Substitutions in an antibody Fv against 3-oxoacyl-[acyl-carrier-protein] reductase

The antibody covers a patch of hydrophobic strand residues, flanked by basic side chains and by loops from both ends of the target sequence. The target is 3-oxoacyl-[acyl-carrier-protein] reductase from Acetobacteraceae, possibly just one domain of it.

Target sequence: MNQKYVALVTGANRGIGYSIAKQLIAAGIDVIGTYYTNEAEAQAAKTALSTDTAKLRMLKLDISDYTTFATFTA

Starting Fv: VH: EVQLVESGGGLVQPGGSLRLSCAASGFSINDYDMHWVRQAPGKGLEWVASISLLMETISYADSVKGRFTISADTSKNTAYLQMNSLRAEDTAVYYCARDNMYVEGGIVTNFMAYWGQGTLVTVSS VL: DIQMTQSPSSLSASVGDRVTITCRASQSVDDLLAWYQQKPGKAPKLLIYSASNLESGVPSRFSGSRSGTDFTLTISSLQPEDFATYYCQQRFVDPLTFGQGTKVEIK

Modelled complex:
Amino acid sequence: MNQKYVALVTGANRGIGYSIAKQLIAAGIDVIGTYYTNEAEAQAAKTALSTDTAKLRMLKLDISDYTTFATFTA
Amino acid sequence: EVQLVESGGGLVQPGGSLRLSCAASGFSINDYDMHWVRQAPGKGLEWVASISLLMETISYADSVKGRFTISADTSKNTAYLQMNSLRAEDTAVYYCARDNMYVEGGIVTNFMAYWGQGTLVTVSS
Amino acid sequence: DIQMTQSPSSLSASVGDRVTITCRASQSVDDLLAWYQQKPGKAPKLLIYSASNLESGVPSRFSGSRSGTDFTLTISSLQPEDFATYYCQQRFVDPLTFGQGTKVEIK
């Protein structure tokens, strides 16, 4: 069943976020990962972790631009 | 402020072609899914096509596959719907719409929260 | 494909009435259902997302609920500005599908 759910992982460009994104992708779950400033590192994560069955896609999270997301549960 | 402005509608004969534009402002079309939804006069809403530049996916309703093409030009922040081999049943107001992303429990869901004003396409002899 | 069947197709009601509109999915869509309001000559407006969550800026008299594949939009006390056509839509699987609409008219 093709569901419209996607996991969100903050700071997925490195560290713990990267490791979580890697585990989710390995489990076949699509991931939107966020990064703050390091676009090169984010692109490297996308390339390294994406597979034929699950994708990592990176979204820049600008702290001043939280209003572009409809909801982050407070 | 998020805004979507459709243009390019008009009168066209069956078998003709038309290209619709959805000019977006207040956000980058790289980050949000974009949709075309149409409504025939006096009828309900019908999904036509979607493009996600973020997830790198495109999908179409069966009724338009092979005839319509959704695309985007990121330098103009604009989505397009190229409509070929038009039929009378394609007559409708065409809306573009953008998803909001909603996050709960680490899960992203998407629903069409922003809509343009619509542009009328009439396919008639 | 998932068919979304709304009932009723139309209804007449008075200001202050409690109004209930239902939408049945032909198969499971989880909670991935939205409700929209549309007034003549205007684009649809999102009211409810994920079956029961109120979109920002939507009055609290609107609510949504789910029982299995049956979804309900409730307007607790109908206001003059609520006379419109209402659509449900599933986002579970492509093709995305809408219900046929429910027109709410003044009695």
């Amino acid at each position: 069943m093709n569901q419209k759910y996607v996991a969100l992982v903050t700071g997925a460009n490195r560290g713990i976020g990267y490791s979580i994104a890697k585990q989710l992708i390995a489990a076949g779950i699509d991931v939107i990962g966020t990064y703050y400033t390091n676009e090169a590192e984010a692109q490297a994560a996308k390339t390294a972790l994406s597979t034929d069955t699950a994708k990592l896609r990176m979204l820049k999270l600008d702290i001043s631009d939280y209003t572009t997301f409809a909801t982050f549960t407070a | 402020e998020v805004q979507l402005v459709e243009s390019g509608g008009g009168l066209v004969q069956p078998g003709g072609s038309l290209r619709l534009s959805c000019a977006a402002s207040g956000f980058s079309i790289n980050d949000y899914d974009m949709h075309w939804v149409r409504q025939a006069p006096g009828k309900g809403l019908e999904w036509v096509a979607s493009i996600s530049l973020l997830m790198e996916t495109i999908s179409y309703a069966d009724s338009v596959k092979g005839r319509f093409t959704i695309s985007a030009d990121t330098s103009k922040n604009t989505a397009y719907l190229q409509m070929n081999s038009l039929r009378a049943e394609d007559t409708a107001v065409y809306y573009c719409a953008r998803d909001n992303m909603y996050v709960e429990g680490g899960i992203v869901t998407n629903f069409m929260a922003y809509w343009g004003q619509g542009t009328l396409v009439t396919v008639s002899s | 494909d998932i068919q979304m069947t709304q009932s009723p197709s139309s209804l007449s009601a008075s200001v202050g009435d409690r109004v209930t509109i239902t939408c049945r999915a032909s198969q499971s869509v989880d909670d991935l259902l939205a409700w929209y309001q549309q007034k003549p000559g205007k684009a649809p407006k999102l009211l409810i997302y994920s079956a029961s969550n109120l979109e920002s800026g939507v009055p609290s008299r609107f609510s949504g609920s789910r029982s299995g594949t049956d979804f309900t939009l409730t307007i607790s006390s109908l206001q003059p500005e609520d006379f419109a056509t209402y659509y449900c839509q599933q986002r579970f699987v492509d093709p995305l599908t809408f219900g046929q609409g429910t027109k709410v008219e003044i009695k």

Every structure and binding outcome here is an in silico prediction, with nothing measured. Antibody residues carry H: or L: for the heavy or light chain and are numbered sequentially along each; target residues have no prefix.

At the start, CDR-H3 pairs with a target strand through backbone hydrogen bonds from H:G106 to L8 and H:V108 to V6. CDR-H2 covers I32 and R57, while the light chain meets the N-terminal loop. Each variant is built on the current lead and compared with it.

1. The combination H:N100R, H:G106A and L:F92S appears highly detrimental to predicted binding. In the lead, H:G106 bonds to L8, L:F92 rests on M1 and Q3, and H:N100 has no stable partner. The variant cannot be placed reliably, so crowding at the strand and lost aromatic packing are only possible causes.

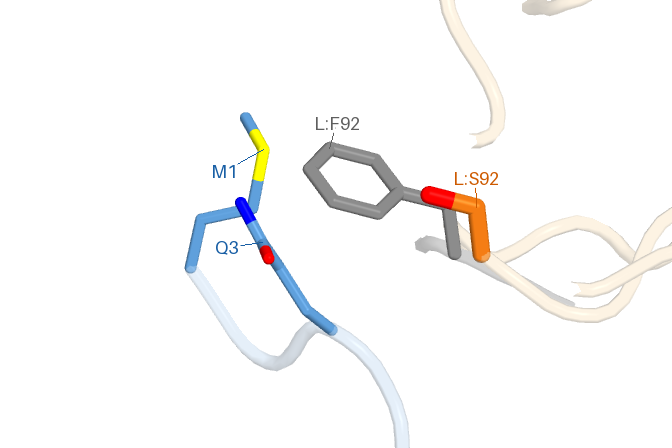
L:F92S is shown near M1 and Q3, with the old side chain gray, the new one orange and target residues blue. Each close-up shows one of several predicted models, with close polar atoms joined by dashes; the discussion ignores those that don't recur across predictions.

2. Here is the prediction for L:V93P: binding is up. The valine only grazes N2, and the proline makes no lasting contact, but the surroundings of K4 change. It trades a salt bridge with L:D94 for one with L:D30 and gains packing from L:L32 and L:F92. Proline may shape CDR-L3 in a way that helps its neighbors. This variant becomes the current lead.

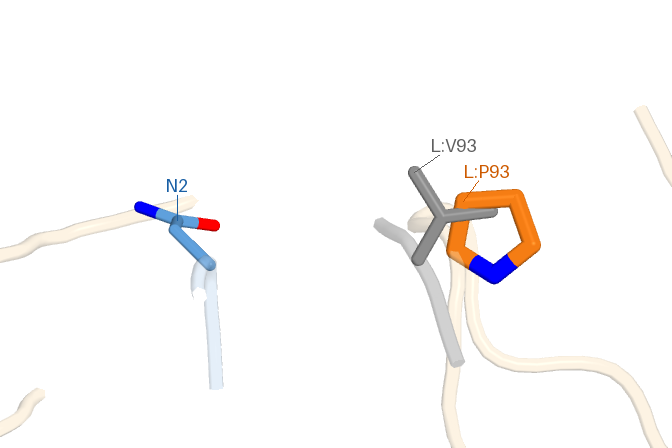
L:V93P is shown beside N2.

3. It would seem that H:Y32N leaves predicted affinity about where it was. In the current lead this CDR-H1 tyrosine has no steady contact, and asparagine merely brushes T68. CDR-H3 gains packing on A70 and I32 and a backbone bond to T68, yet these bring no clear benefit, and the lead stands.

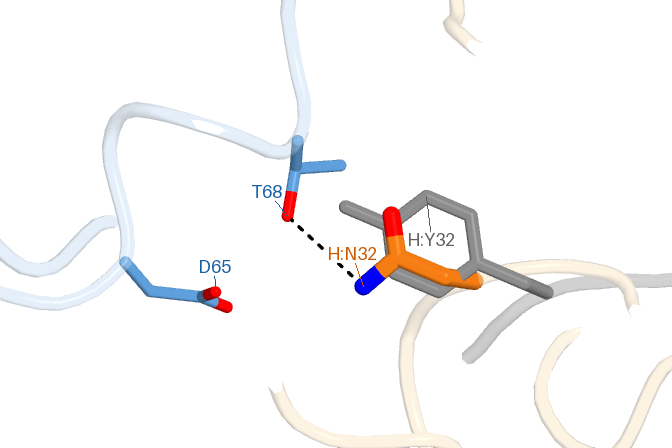
H:Y32N is shown with D65 and T68.

4. With H:R98G, H:V103D and L:L32R, the variant is a much weaker binder in the model, and has no dependable pose. H:R98 has no regular partner in the lead, but H:V103 lies against L8 and F69, and L:L32 against K4 and Y5. Burying an aspartate and bringing arginine near lysine are both plausible costs.

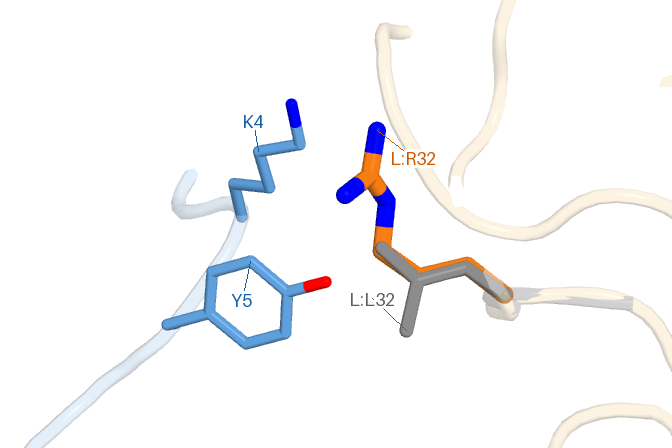
L:L32R is overlaid on the earlier design's pose, near K4 and Y5.

5. Per the model, binding after H:M55Y, H:E56R and L:L32Y moves sharply downward. In the lead, H:M55 covers D30, I32 and R57, H:E56 forms salt bridges with K46 and R57, and L:L32 meets K4 and Y5. No reliable complex emerges. Charge reversal probably turns attraction into repulsion, though the bulky tyrosines may contribute.

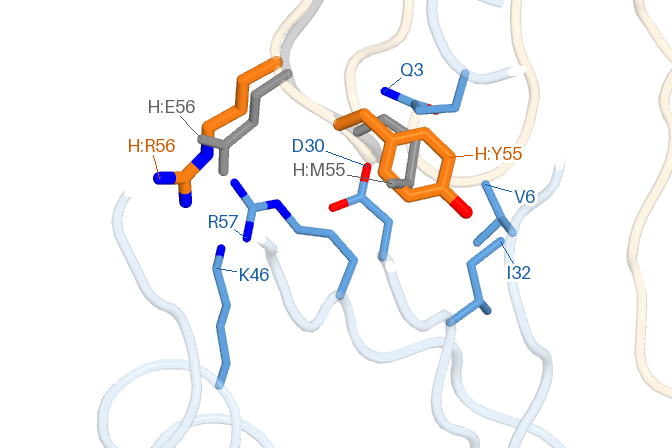
H:M55Y and H:E56R are overlaid on the earlier pose, near D30, I32, K46 and R57.

6. The set H:D31H, H:N100F, H:M101N and H:Y114R appears very harmful to modelled binding. H:D31 sits against L59 in the lead, H:M101 skims the surface, and the other two make no persistent contact. The variant's placement is uncertain, and these sparse contacts do not explain the loss.

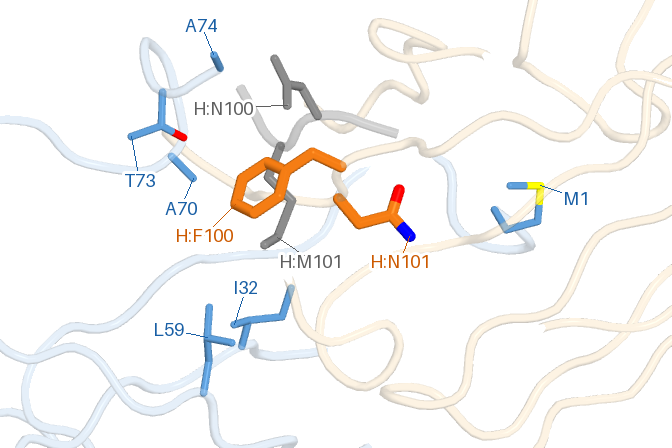
H:M101N and H:N100F are overlaid on the earlier pose, near I32, L59 and A70.

7. The computed call for H:S50W, H:L54W, L:D30T and L:F92Y is that binding is far down. The substitutions remove the charge that pairs L:D30 with K4, add a hydroxyl beside the N-terminal loop, and enlarge both the noncontacting H:S50 and the leucine on I32 and R57. Two tryptophans may overfill CDR-H2, but there is no trustworthy pose to check.

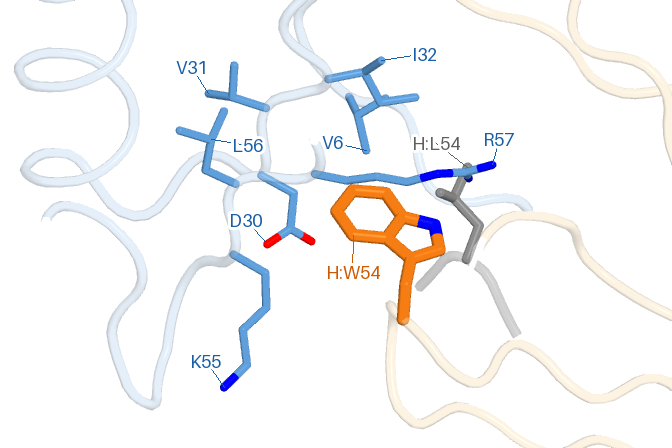
H:L54W is shown with V6, D30, I32 and R57.

8. It would seem that H:I58N, H:V103Y and H:G106P leave predicted affinity much lower. No convincing complex forms. Proline lacks an amide hydrogen and restricts the backbone, so it could disrupt pairing with L8. Tyrosine may also be too large for the valine's place on L8 and F69, while H:I58 has no stable contact to lose.

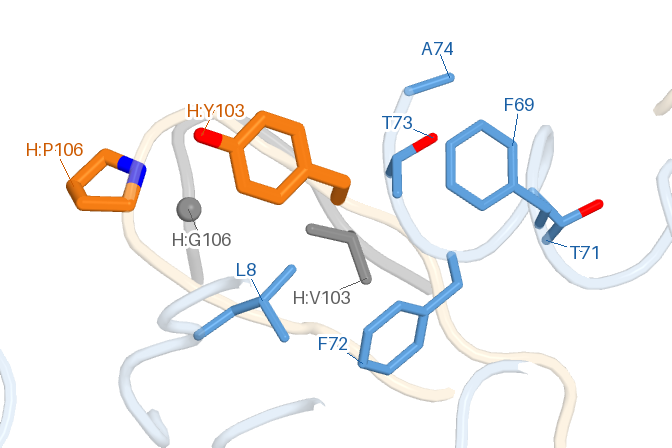
H:V103Y and H:G106P are shown with L8, F69 and F72.

9. As a variant of the current lead, H:G106H with H:I107L and H:Y114F is predicted to be a far weaker binder. H:Y114 does not engage the target in the lead, whereas H:G106 bonds to L8 and H:I107 leans on Y5. Disturbed strand pairing is a reasonable guess, although the new geometry is unresolved.

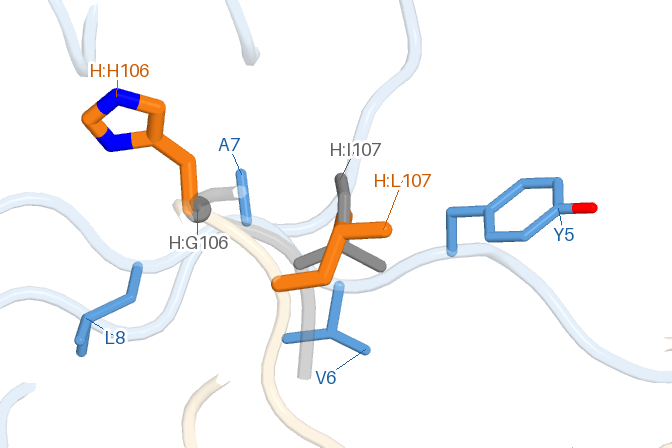
H:G106H and H:I107L are shown along Y5 to L8.

10. Per the model, binding after H:Y102L moves steeply downward. The tyrosine makes only glancing contact with T71, yet with leucine the antibody has no well-defined placement. That contact cannot explain the effect; an aromatic ring may support the shape of CDR-H3.

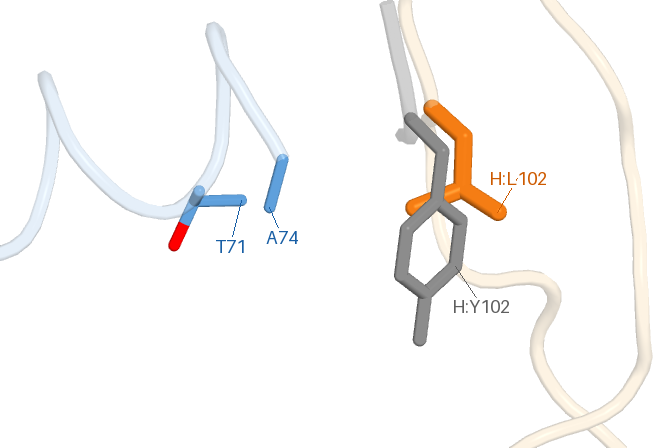
H:Y102L is shown with T71 and A74.

11. L:Y49F appears inconsequential for predicted binding. This framework tyrosine just reaches T71, and phenylalanine has no consistent contact. The hydroxyl seems to matter little in this setting, and the substitution is not kept.

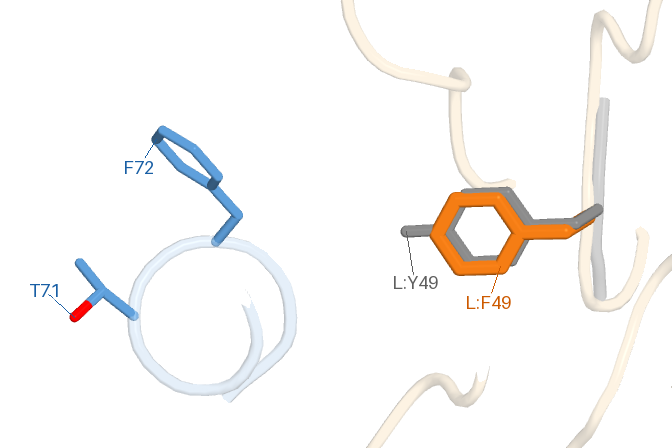
L:Y49F is shown with T71 and F72.

12. Here is the prediction for H:D33T, H:S50A, H:R98K and H:G106S: binding is far down. Position H:33 loses its packing on M1, H:A50 stays out of contact and H:K98 grazes T67. H:S106 keeps the backbone bond to L8, but H:V108 no longer packs against V6 and I32. Keeping that bond is apparently not enough.

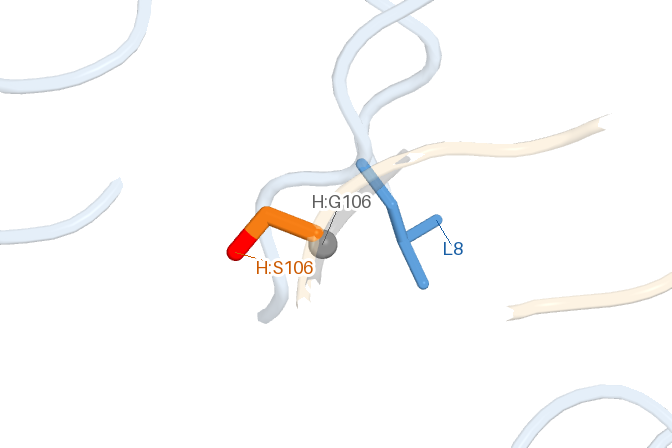
H:G106S is shown beside L8.

13. It would seem that H:I107H leaves computed affinity far lower. Isoleucine packs against Y5, between the two residues that pair with the target strand, and the histidine variant finds no reliable pose. This single change suggests that a polar ring is a poor replacement for a branched aliphatic side chain here.

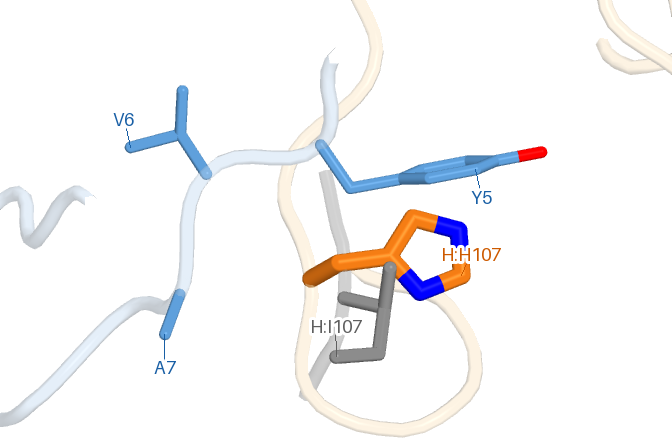
H:I107H is shown with Y5, V6 and A7.

14. With H:D31A, H:Y32N, H:D33E and H:Y102F, the variant is predicted to be a stronger binder. Direct contacts actually thin out: H:A31 and H:E33 only brush L59 and M1, where the aspartates pack, and H:N32 and H:F102 have no steady partners. Elsewhere H:L54 gains L59 and H:V108 loses I32. The contacts give no clear explanation, and all four substitutions pass into the current lead.

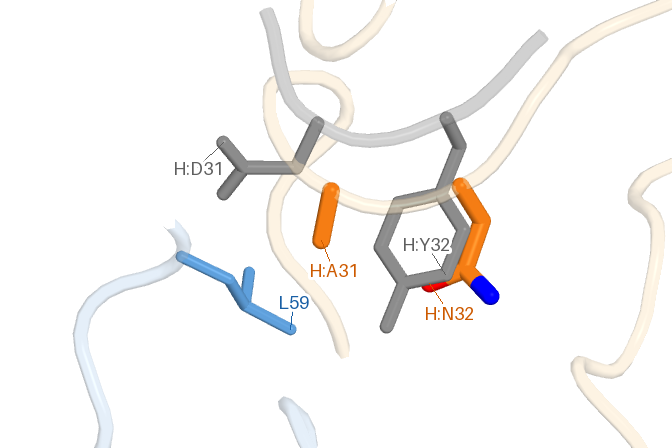
H:D31A and H:Y32N are shown near L59.

15. Per the model, binding after H:N100T, H:N110Q and L:Y49F moves upward. Position H:100 shifts from grazing T71 to skimming T67 through A70, the longer H:Q110 turns a light touch on M1 into packing, and L:F49 now meets F72. H:V2 gains T67 and H:N32 bonds to the T68 backbone, though H:V103 loses packing on F72. A better fit to the C-terminal loop may be responsible. Since L:Y49F alone is neutral in an earlier lead, any benefit from it probably depends on context. All three are carried forward.

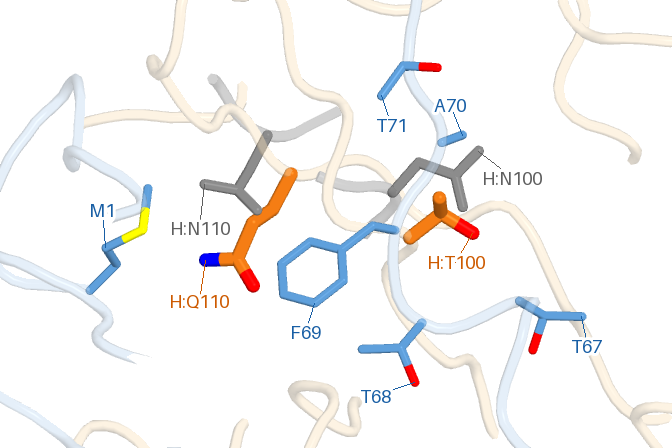
H:N100T and H:N110Q are shown with M1 and T67 to T71.

16. The set H:A31W, H:L54E, H:T100Q and L:F92Y appears strongly detrimental to predicted binding. New contacts do form: H:W31 lies on L59 and K60, H:E54 makes a salt bridge with R57, and H:Q100 bonds to the backbone of T67 and T68. However, H:E54 and H:M55 both lack the lead's packing on I32, H:E56 loses K46 and L:Y92 misses Q3. The added contacts may not repay the disruption of CDR-H2.

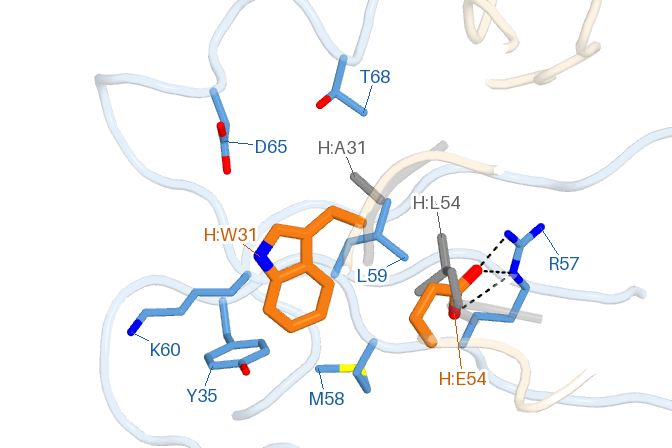
H:L54E and H:A31W are shown with R57, L59 and K60.

17. The model's call for H:F102Y, H:I107L and L:L32I is that binding is down. H:Y102 retains A70 and F72, and H:L107 keeps Y5 while adding A7. L:I32 holds K4 but loses Y5, a possible cause that these joint changes cannot isolate.

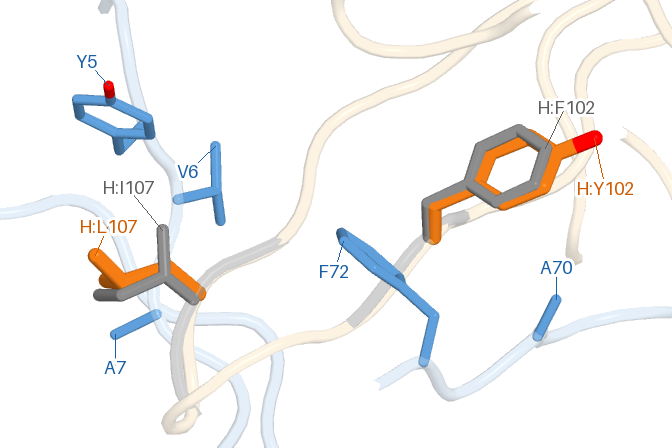
H:I107L and H:F102Y are shown with Y5, A7, A70 and F72.

18. It would seem that H:G26T, H:M55D, H:Y114H and L:F49Y leave expected affinity much lower. H:D55 gives up I32 and forms a salt bridge with R57, while H:E56 loses R57 and H:L54 loses L59. L:Y49 comes off F72; positions H:26 and H:114 remain marginal. Despite extra CDR-H3 packing, the variant seems to sacrifice useful hydrophobic contact merely to relocate a salt bridge.

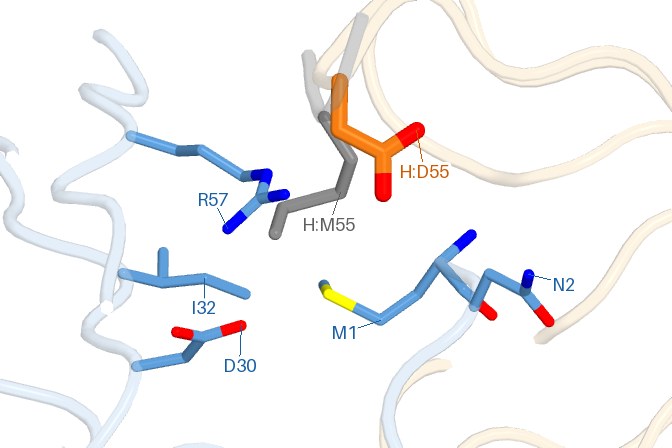
H:M55D is shown with D30, I32 and R57.

The best design is variant 15, predicted to bind far better than the start and modelled with a confident interface. It carries H:D31A, H:Y32N, H:D33E, H:N100T, H:Y102F, H:N110Q, L:Y49F and L:V93P.

Final Fv: VH: EVQLVESGGGLVQPGGSLRLSCAASGFSINANEMHWVRQAPGKGLEWVASISLLMETISYADSVKGRFTISADTSKNTAYLQMNSLRAEDTAVYYCARDTMFVEGGIVTQFMAYWGQGTLVTVSS VL: DIQMTQSPSSLSASVGDRVTITCRASQSVDDLLAWYQQKPGKAPKLLIFSASNLESGVPSRFSGSRSGTDFTLTISSLQPEDFATYYCQQRFPDPLTFGQGTKVEIK

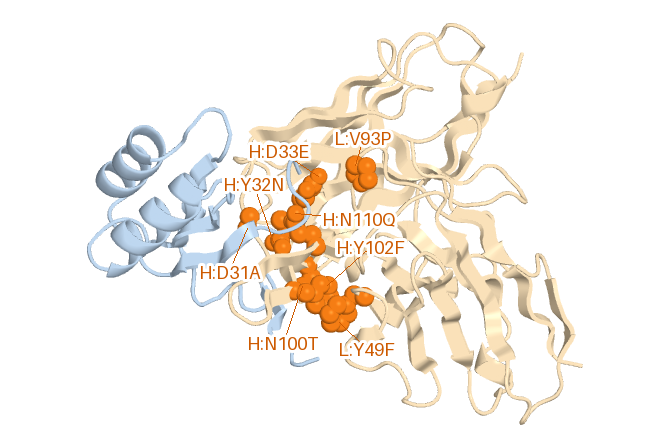
The final complex is shown with the target pale blue, the binder pale orange and side chains that differ from the start as orange spheres.

The predictions favor a CDR-H3 that pairs backbone to backbone with the target, through H:G106 and H:V108 at the strand and H:M101 and H:V103 at the C-terminal loop. Single substitutions support an aromatic residue at H:102, isoleucine over histidine at H:107, and proline at L:93.

Combined changes suggest, less firmly, glycine at H:106, valine at H:103, aliphatic side chains at H:54 and H:55 over I32, and an acid at H:56 facing K46 and R57. Around the edges, the favored design sets H:N32 on T68, H:Q110 on M1, L:D30 by K4, L:L32 on Y5, and phenylalanines at L:49 and L:92 against the terminal loops. The predictions argue against charging the hydrophobic positions, reversing the charge at H:56, or enlarging the residues that lie along the target strand.